# Varying an antibody Fv against a family 25 glycosyl hydrolase

The target is a family 25 glycosyl hydrolase from Selenomonadaceae, or possibly one domain of it: MKGIDVSYANGRVNWDAVAAAGYKFAICRCTYGRHGIDETFIENVNGAHAAGLQVGAYHYSYALNVSQAIEEAEHCRKVIEDAGVLLELPVWFDMEDADGYKVKNGFAFDPNEITAMCRAFLDNIQLNCGVYASFSWLTTYIDWQSLGCAVWNAEWGPGDDIKGMMWQYTDNQHIPGAGYFDANYIYES

The starting binder is an antibody Fv: VH: QVQLVQSGAEVKKPGASVKVSCKASGYTFTDYYAHWVRQAPGQGLEWMGRILAVVDFTKYAPRLQDRVTMTRDTSTSTVYMELSSLRSEDTAVYYCARGTNFSPLDYWGQGTTVTVSS VL: DVVMTQSPLSLPVTLGQPASISCKSSQSLENIVGDNFVHWFQQRPGQSPRRLIYKVSNRSSGVPDRFSGSGSGTDFTLKISRVEAEDVGVYYCMQSLEAPDTFGQGTRLEIK

Predicted complex (target, then binder):
């Protein structure tokens, strides 16, 4: 089934148009870093549910070590609990460095440390969970097979070379009446 | 300005190997695939394979996979294609091209002529 | 391997007239999420190939709007609305859904 992922960056989403285009789920950014809260999280969860979509969440990691990844899991869990929302789909640990934060802070990009940070989040979130990363990170830094978790592979193109639970196949999907979104596919089990 | 500059023409004997280089500039090298495509005289285009620059992830055309090796050097933004056990049928112009999975082969090198003759 | 079959292989055209090139694949080029992975290239005499169209209908930067692409599944078409002298060359379709990537045989466009 197909779905989108959204954050504050998407502004106000026309959820009825998303549903009318045949999208069945949404993954909504909940938190980022150790203290950040996406101000659109509750609005997006409620809007998606009202349109009949299944909903999950994601957390954008700024962690530089295992201890910080644990703090991020505790923060994300607390925000979801306080929001009182129902999630039918996992909470995803978004492991990337798209804005260069880890580079700027002297992060060594050690695969063992990155995999340990992923494991720390997964072990401490206390909700159904998985790891989101790009294909290059999943093949370079993250030993996703040893983690034994759901995997959300970002690999924009014709196919998915990981075939975990979910595949992000584009960051620029046009949906008539709603705008442009990251688009995803969940494999049926 | 995206540029792909290839090494010069080669003349080889059957059974030898050839290694063609392709130096990239004007873009973030590690964000893209590099592809190799060849064209025998008077013939169409044949895809040989590709390499993802960031992780050394390769896919080769099955009919060439026993003889072709693609590598890259991220410090010089250069990709290489090596074809071994050369035959006269390998006489062709060899092109490198970059791309993404959504937008493949968007910029091409100038081509490298490889002539295999006895 | 996916076979890409172009027709016609030779296309003589009068200047200013439309031209149409067909590309048919041996299997569907639509992936599991509904995208089609067919691309079109032009090779002018003595030059490297140049991409015209990617993902069926998206024009590459600097490609004139007289070039358009369409199709889905197994049937794809490149159209030139008004042929100009600079359009002389060989045109190739290519699929990138299933490795190995494969090209059509080429269509030679010539001015009558």
């Amino acid at each position: 089934m197909k779905g989108i992922d959204v954050s504050y960056a998407n502004g106000r989403v026309n959820w009825d148009a998303v549903a009318a285009a045949g999208y069945k789920f949404a993954i909504c950014r909940c938190t980022y870093g150790r203290h950040g809260i996406d101000e659109t999280f509750i609005e997006n969860v409620n809007g998606a549910h009202a349109a009949g979509l299944q909903v999950g969440a994601y957390h954008y990691s700024y962690a530089l070590n295992v201890s910080q990844a644990i703090e991020e899991a505790e923060h994300c869990r607390k925000v979801i609990e306080d929001a009182g929302v129902l999630l039918e789909l996992p909470v995803w640990f978004d492991m990337e460095d798209a804005d260069g934060y880890k580079v700027k802070n002297g992060f060594a990009f050690d695969p063992n440390e990155i995999t340990a940070m992923c494991r720390a989040f997964l072990d401490n979130i206390q909700l159904n969970c998985g790891v989101y990363a790009s294909f290059s990170w999943l093949t370079t830094y993250i030993d996703w097979q040893s983690l034994g978790c759901a995997v959300w592979n970002a690999e924009w193109g014709p196919g998915d070379d990981i075939k975990g639970m979910m595949w992000q196949y584009t960051d620029n999907q046009h949906i008539p009446g709603a705008g442009y979104f990251d688009a995803n596919y969940i494999y049926e089990s | 300005q995206v540029q792909l500059v290839q090494s010069g023409a080669e003349v080889k004997k059957p059974g030898a190997s050839v290694k063609v280089s392709c130096k990239a500039s004007g873009y973030t090298f590690t964000d893209y695939y590099a592809h190799w495509v060849r064209q025998a005289p008077g013939q169409g285009l044949e895809w040989m394979g590709r390499i993802l620059a960031v992780v050394d992830f390769t896919k080769y055309a099955p009919r060439l996979q026993d003889r072709v090796t693609m590598t890259r050097d991220t410090s010089t933004s250069t990709v290489y294609m090596e074809l071994s056990s050369l035959r006269s049928e390998d006489t062709a112009v060899y092109y490198c091209a970059r791309g993404t999975n959504f937008s493949p082969l968007d910029y091409w090198g100038q081509g490298t002529t490889v002539t295999v003759s006895s | 391997d996916v076979v890409m079959t172009q027709s016609p292989l030779s296309l003589p055209v009068t200047l200013g007239q439309p031209a149409s090139i067909s590309c048919k694949s041996s299997q569907s080029l639509e992936n599991i999420v509904g995208d089609n992975f067919v691309h079109w290239f032009q090779q002018r005499p003595g030059q490297s190939p140049r991409r015209l169209i990617y993902k069926v209908s998206n024009r590459s930067s600097g490609v004139p709007d007289r070039f358009s692409g369409s199709g889905s599944g197994t049937d794809f078409t490149l159209k030139i609305s008004r042929v100009e002298a600079e359009d002389v060359g060989v045109y190739y379709c290519m699929q990138s859904l299933e490795a190995p990537d494969t090209f059509g045989q080429g269509t030679r466009l010539e001015i009558k």

Binder residues carry H: or L: for the heavy or light chain, and target residues have no prefix. Numbering runs sequentially along each chain and follows no antibody scheme.

The site centres on a target loop containing W156, G157, P158 and D161. On one side is a helix bearing F135, S136, T139 and T140, which faces CDR-H2. On the other are strands bearing K2, W167, Y169 and Y185, which face CDR-L1. CDR-H3 and CDR-L1 both meet the loop itself, where L:N31 hydrogen-bonds to the P158 backbone, while H:K59 of CDR-H2 forms a salt bridge with D161.

All structures here are predictions, and the binding verdicts are computed from them, not measured. Each variant is built on, and compared with, the best design so far, called the incumbent.

1. In CDR-L1, the ring of L:F37 rests against G157 and P158. Would the L:F37->I variant be preferred over the incumbent for engaging the target? Result: No, the incumbent is predicted to bind better. The variant cannot be placed reliably on the target, so its contacts are unknown. A shorter, branched side chain may cover this stretch of loop less well than a flat ring.

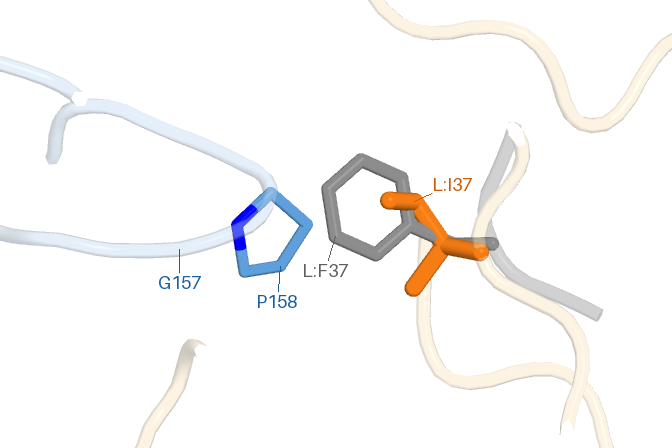
L:F37->I beside G157 and P158, with the old side chain gray, the new one orange and target residues blue. Dashes in these pictures mark polar contacts in a single prediction; the text counts only contacts that most of the models share.

2. L:I32, also in CDR-L1, leans on Y185. Would L:I32->L hurt how this binder sticks to the target? Result: No, likely no real effect, and the incumbent stays. Leucine only grazes W167, Y185 and Y187, perhaps exchanging a close contact for a looser spread of similar value.

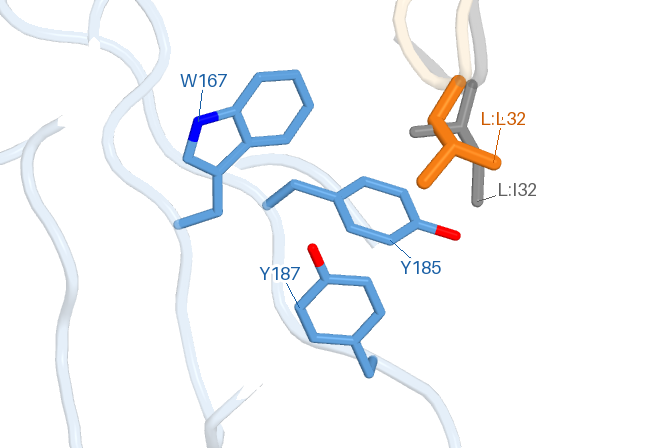
L:I32->L near W167, Y185 and Y187.

3. L:L97 in CDR-L3 just brushes P158. Is L:L97->F likely to be harmful to binding? Result: Yes, it is predicted to be harmful. No dependable bound structure emerges to show why, though the rigid ring may fit poorly at this edge of the interface.

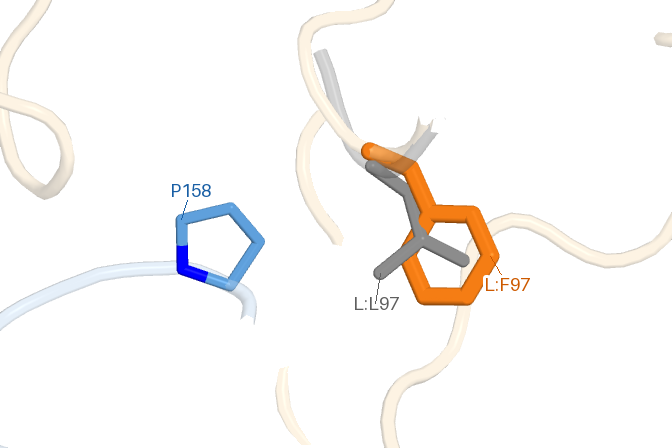
L:L97->F next to P158.

4. H:V55 in CDR-H2 makes only glancing contact with S136, T139 and T140 on the helix. What happens to binding in the H:V55->N variant? Result: It is predicted to go up sharply, and this variant becomes the incumbent. Asparagine hydrogen-bonds to T139 and T140. This face of the helix is rich in hydroxyl groups, and an amide probably supplies the polar partner that valine cannot.

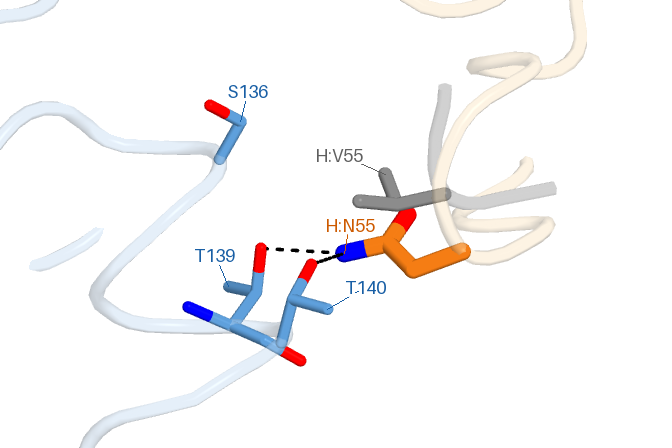
H:V55->N facing S136, T139 and T140.

5. H:Y33 in CDR-H1 skims F135 and E155. In the incumbent, L:I32 sits against W167 and Y185, and L:F37 against G157 and P158. Suppose H:Y33->A/L:I32->W/L:F37->Y were introduced: what would happen to binding? Result: It would be expected to weaken greatly. The model finds no convincing placement. Enlarging two CDR-L1 residues that already meet the target could crowd the interface, but the blame cannot be assigned to any one mutation.

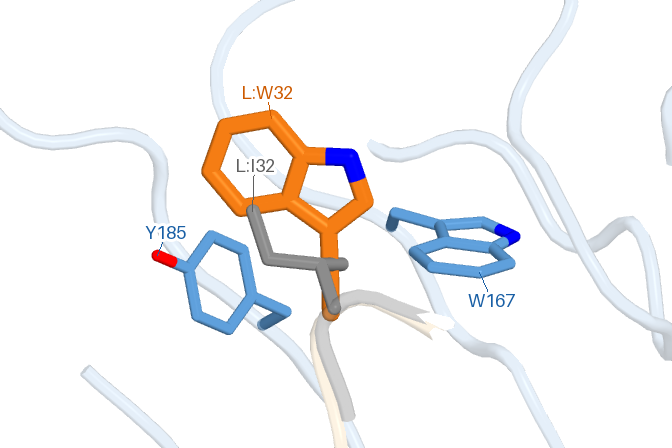
L:I32->W with W167 and Y185.

6. H:V54 in CDR-H2 lightly touches S136 and T140, and L:S96 in CDR-L3 lightly touches P158. L:V33 in CDR-L1 nestles among K2, W167, Y169 and Y185. Is binding better after H:V54->L/L:V33->I/L:S96->M, or not? Result: Not. It is predicted to be far worse. The bound arrangement is too uncertain to read. All three side chains grow, so their combined bulk is a possible cause.

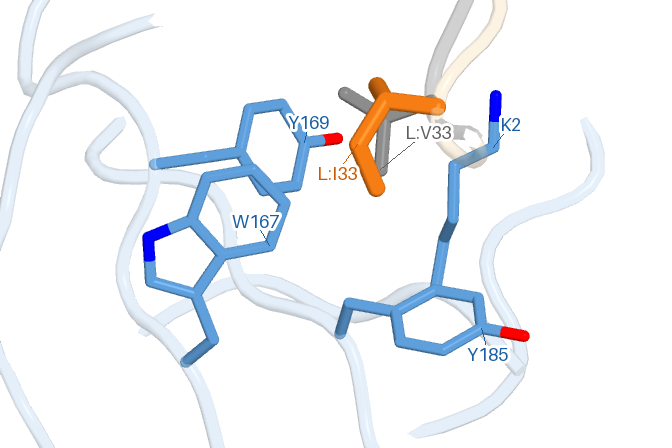
L:V33->I among K2, W167, Y169 and Y185.

7. H:Y33 lies at the fringe of F135 and E155, while L:I32 and L:V33 together cover the strand patch of K2, W167, Y169 and Y185. Would H:Y33->N/L:I32->T/L:V33->I be preferred over the incumbent? Result: No, the incumbent is predicted to bind far better. H:N33 has no stable contact, L:T32 keeps Y185 but loses W167, and L:I33 keeps the aromatics but loses K2. Elsewhere, H:N55 trades its hydrogen bond to T139 for one to S136, and H:N101 gains one to the W156 backbone. The new bonds apparently fail to offset the losses, which include thinner cover of the strands.

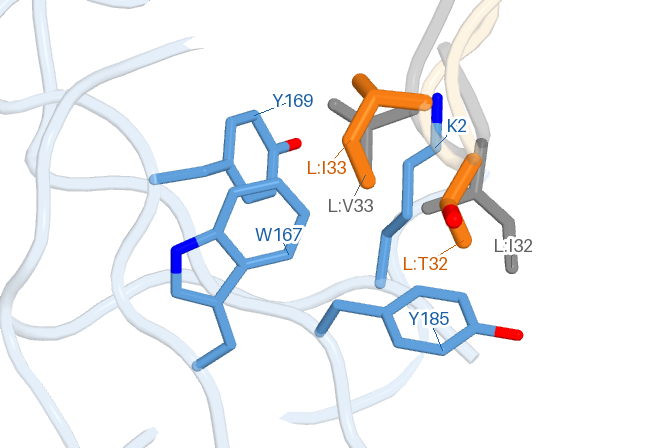
L:V33->I and L:I32->T against K2, W167, Y169 and Y185.

8. H:N101 in CDR-H3 presses on P158. Would H:N101->G hurt how the binder sticks? Result: No, it is actually predicted to help, and the mutation is carried forward. Glycine makes only faint contact with W156, G157 and P158, so added packing does not explain the gain. Removing the side chain may let CDR-H3 settle more comfortably along the target loop.

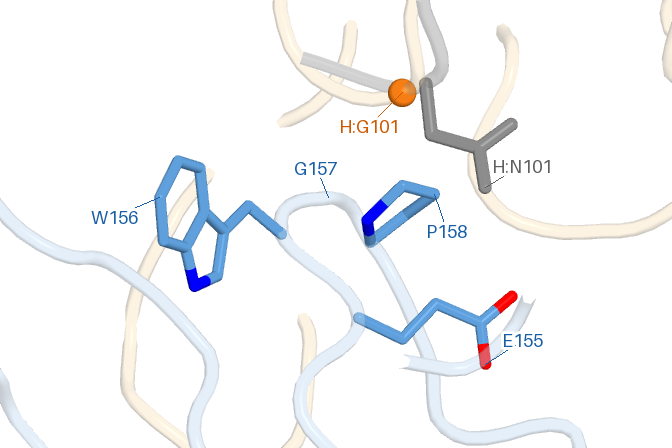
H:N101->G alongside E155, W156, G157 and P158.

9. H:V54 grazes the helix, H:G101 skims the central loop, and neighbouring H:F102 spans W156, G157, Y169 and T170. Is H:V54->L/H:G101->D/H:F102->S likely to be harmful? Result: Yes, the prediction is weaker binding. H:L54 now packs against S136 and T140. H:S102 stays on W156, adding a backbone-to-backbone hydrogen bond, but gives up the ring's other contacts. H:D101 meets P158 and puts a negative charge near E155. Repulsion, lost packing or both could be responsible.

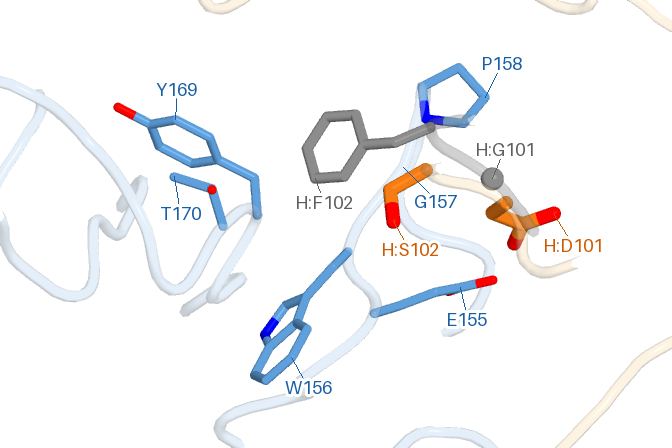
H:F102->S and H:G101->D with E155, W156, G157, P158, Y169 and T170.

10. H:F102 and L:F37 both lie against the central loop, and L:N31 in CDR-L1 hydrogen-bonds to its backbone at P158. What happens to binding with H:F102->S/L:N31->F/L:F37->W? Result: Predicted binding drops steeply. There is no trustworthy complex to inspect. Phenylalanine cannot make the side-chain hydrogen bond of L:N31, a plausible cost, but the three effects cannot be separated.

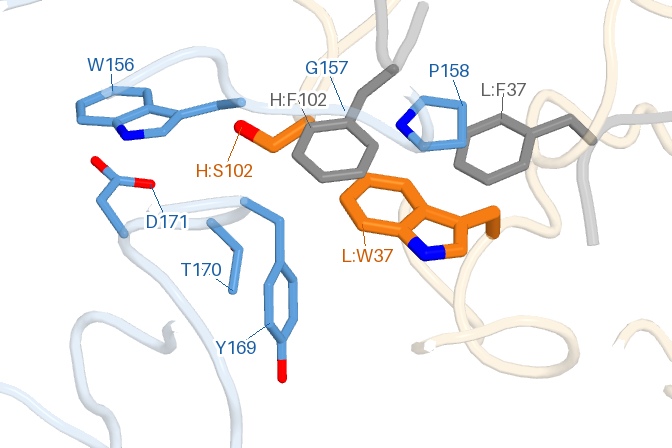
H:F102->S and L:F37->W with W156, G157, P158, Y169, T170 and D171.

11. L:S96 only just reaches P158. Suppose L:S96->N were introduced: what would happen to binding? Result: Little change is predicted, so the incumbent stands. Asparagine touches P158 just as lightly, suggesting that neither small polar residue contributes much here.

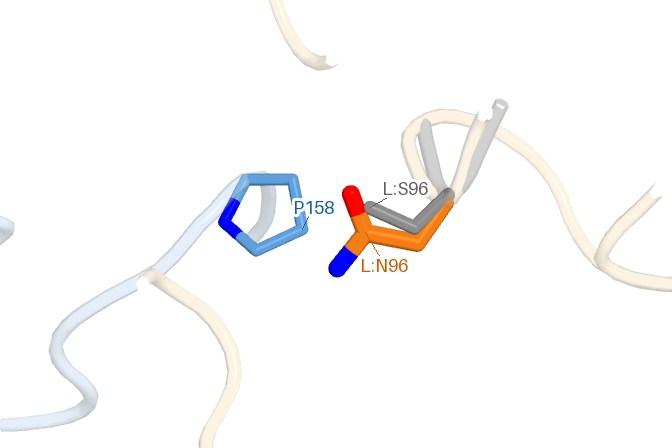
L:S96->N near P158.

12. H:F57 in CDR-H2 rests on F135, while H:Y33 brushes F135 and E155, and L:L97 brushes P158. Is binding better after H:Y33->M/H:F57->W/L:L97->Y, or not? Result: Not. It is modelled as much worse. H:W57 keeps F135 and reaches D161, H:M33 holds no lasting contact, and L:Y97 still only grazes P158. These modest shifts do not explain so large a drop.

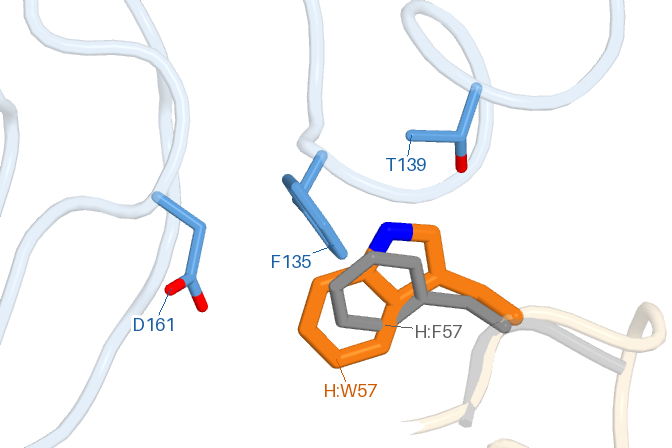
H:F57->W beside F135, T139 and D161.

13. H:F102 covers W156, G157, Y169 and T170, L:F37 covers G157 and P158, and L:S96 sits at the edge of P158. Would H:F102->L/L:F37->W/L:S96->N be preferred over the incumbent? Result: Yes, it is predicted to bind better, and all three mutations are kept. H:L102 packs only against W156, L:W37 retains G157 and P158, and L:N96 remains peripheral. The backbone of L:V33 also gains a hydrogen bond to K2. A smaller side chain and a larger one may share the loop surface better, though neither is tested alone. L:S96->N by itself is neutral in variant 11.

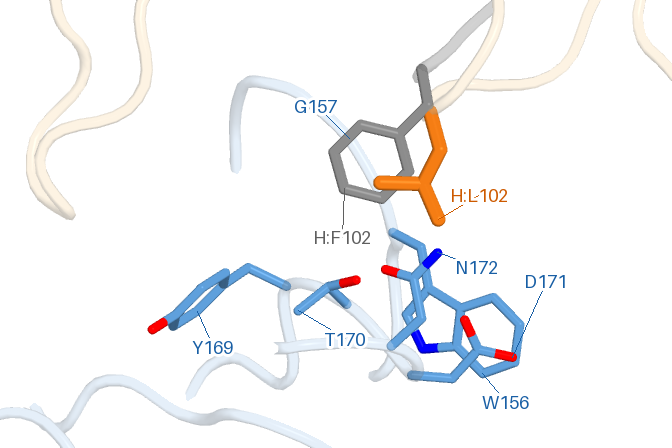
H:F102->L with W156, G157, Y169, T170, D171 and N172.

14. H:R50 in CDR-H2 makes marginal contact with D161. Would H:R50->K hurt how the binder sticks? Result: No, the prediction shows no real effect, and arginine stays. Lysine has no consistent contact with the target. That probably costs little because H:K59 already pairs with D161.

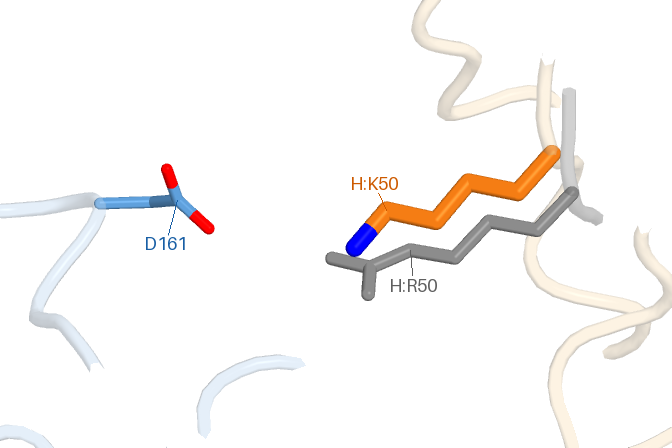
H:R50->K near D161.

15. H:G101 lies lightly along W156, G157 and P158. Is H:G101->K likely to be harmful to binding? Result: Yes, it is expected to do harm. Lysine forms salt bridges with E155 and D161, but the H:K59 bridge to D161, the packing of H:L102 on W156 and the L:V33 hydrogen bond to K2 all disappear. Even with a complementary charge, a side chain here seems to disturb more than it adds.

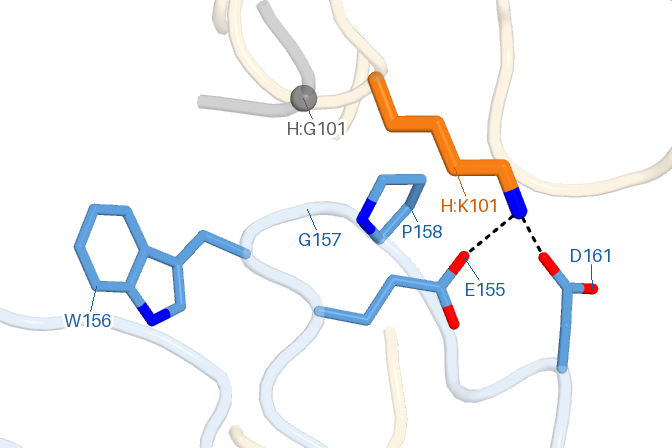
H:G101->K with E155, W156, G157, P158 and D161.

16. The indole of L:W37 lies across G157 and P158. What happens to binding in the L:W37->V variant? Result: It is predicted to go down. Valine keeps P158 but no longer reaches G157. Together with isoleucine in variant 1, this suggests that a broad ring suits the backbone exposed at the target's glycine better than a short, branched group does.

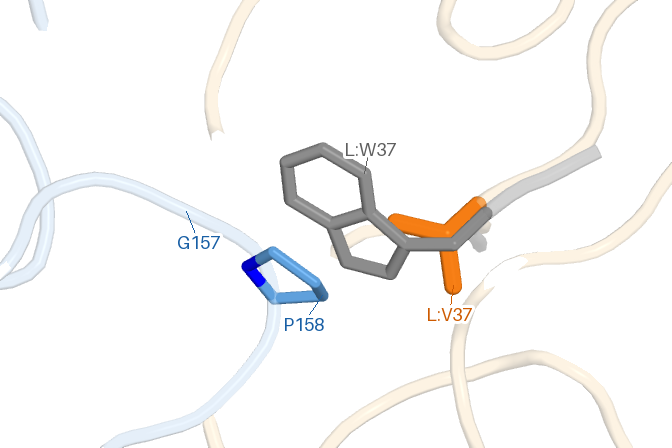
L:W37->V over G157 and P158.

17. H:F57 sits against F135 on the helix. Suppose H:F57->L were introduced: what would happen to binding? Result: Hardly any change is predicted, and the incumbent is retained. Leucine also packs against F135, so nonpolar contact appears to be enough here without an aromatic ring.

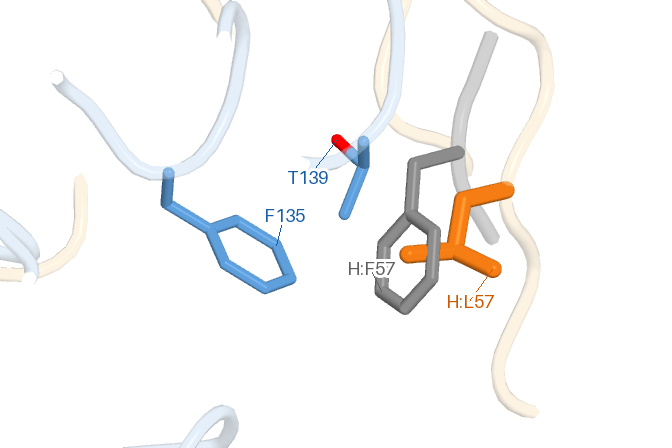
H:F57->L next to F135 and T139.

The best design overall is variant 13, which carries H:V55->N/H:N101->G/H:F102->L/L:F37->W/L:S96->N relative to the start. It is predicted to bind far better than the starting Fv, and its interface is modelled with confidence.

Its sequence is: VH: QVQLVQSGAEVKKPGASVKVSCKASGYTFTDYYAHWVRQAPGQGLEWMGRILAVNDFTKYAPRLQDRVTMTRDTSTSTVYMELSSLRSEDTAVYYCARGTGLSPLDYWGQGTTVTVSS VL: DVVMTQSPLSLPVTLGQPASISCKSSQSLENIVGDNWVHWFQQRPGQSPRRLIYKVSNRSSGVPDRFSGSGSGTDFTLKISRVEAEDVGVYYCMQNLEAPDTFGQGTRLEIK

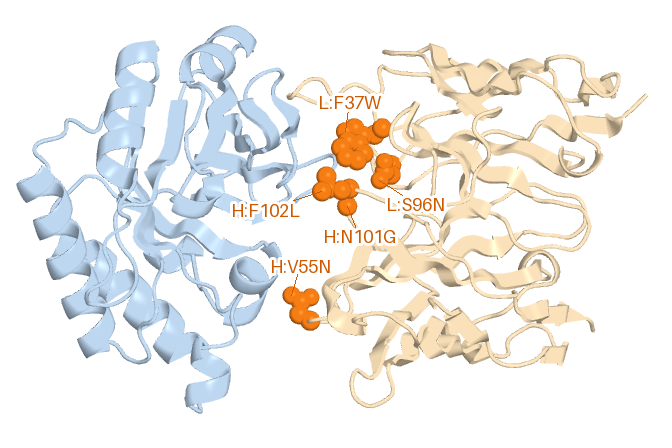
The whole final complex, with the target pale blue, the binder pale orange and side chains that differ from the start as orange spheres.

## What this target wants from a binder

At the helix, the predictions favor a polar partner for the threonines and a nonpolar one for F135. H:N55, which hydrogen-bonds to T139 and T140, gives the largest predicted gain of any single mutation. At H:57, phenylalanine and leucine serve about equally.

Along the central loop, they favor glycine at H:101 and a broad aromatic ring at L:37 over G157 and P158. The best combination pairs L:W37 with H:L102 on W156, although tryptophan also appears in a much poorer variant, so context matters. That combination keeps the L:N31 hydrogen bond to the P158 backbone and the H:K59 salt bridge to D161. On the strands, the favored design keeps compact hydrophobic residues: L:I32 against W167 and Y185, and L:V33 against K2, Y169 and Y185. Leucine is tolerated at L:32, as are conservative changes at the peripheral H:50 and L:96.

The predictions disfavor short, branched residues at L:37, lysine at H:101 and phenylalanine at L:97. Combinations that replace H:Y33, enlarge L:V33 or put serine at H:102 also fare poorly, though those mutations are never isolated. Above all, a new hydrogen bond or salt bridge has to be weighed against the contacts it displaces.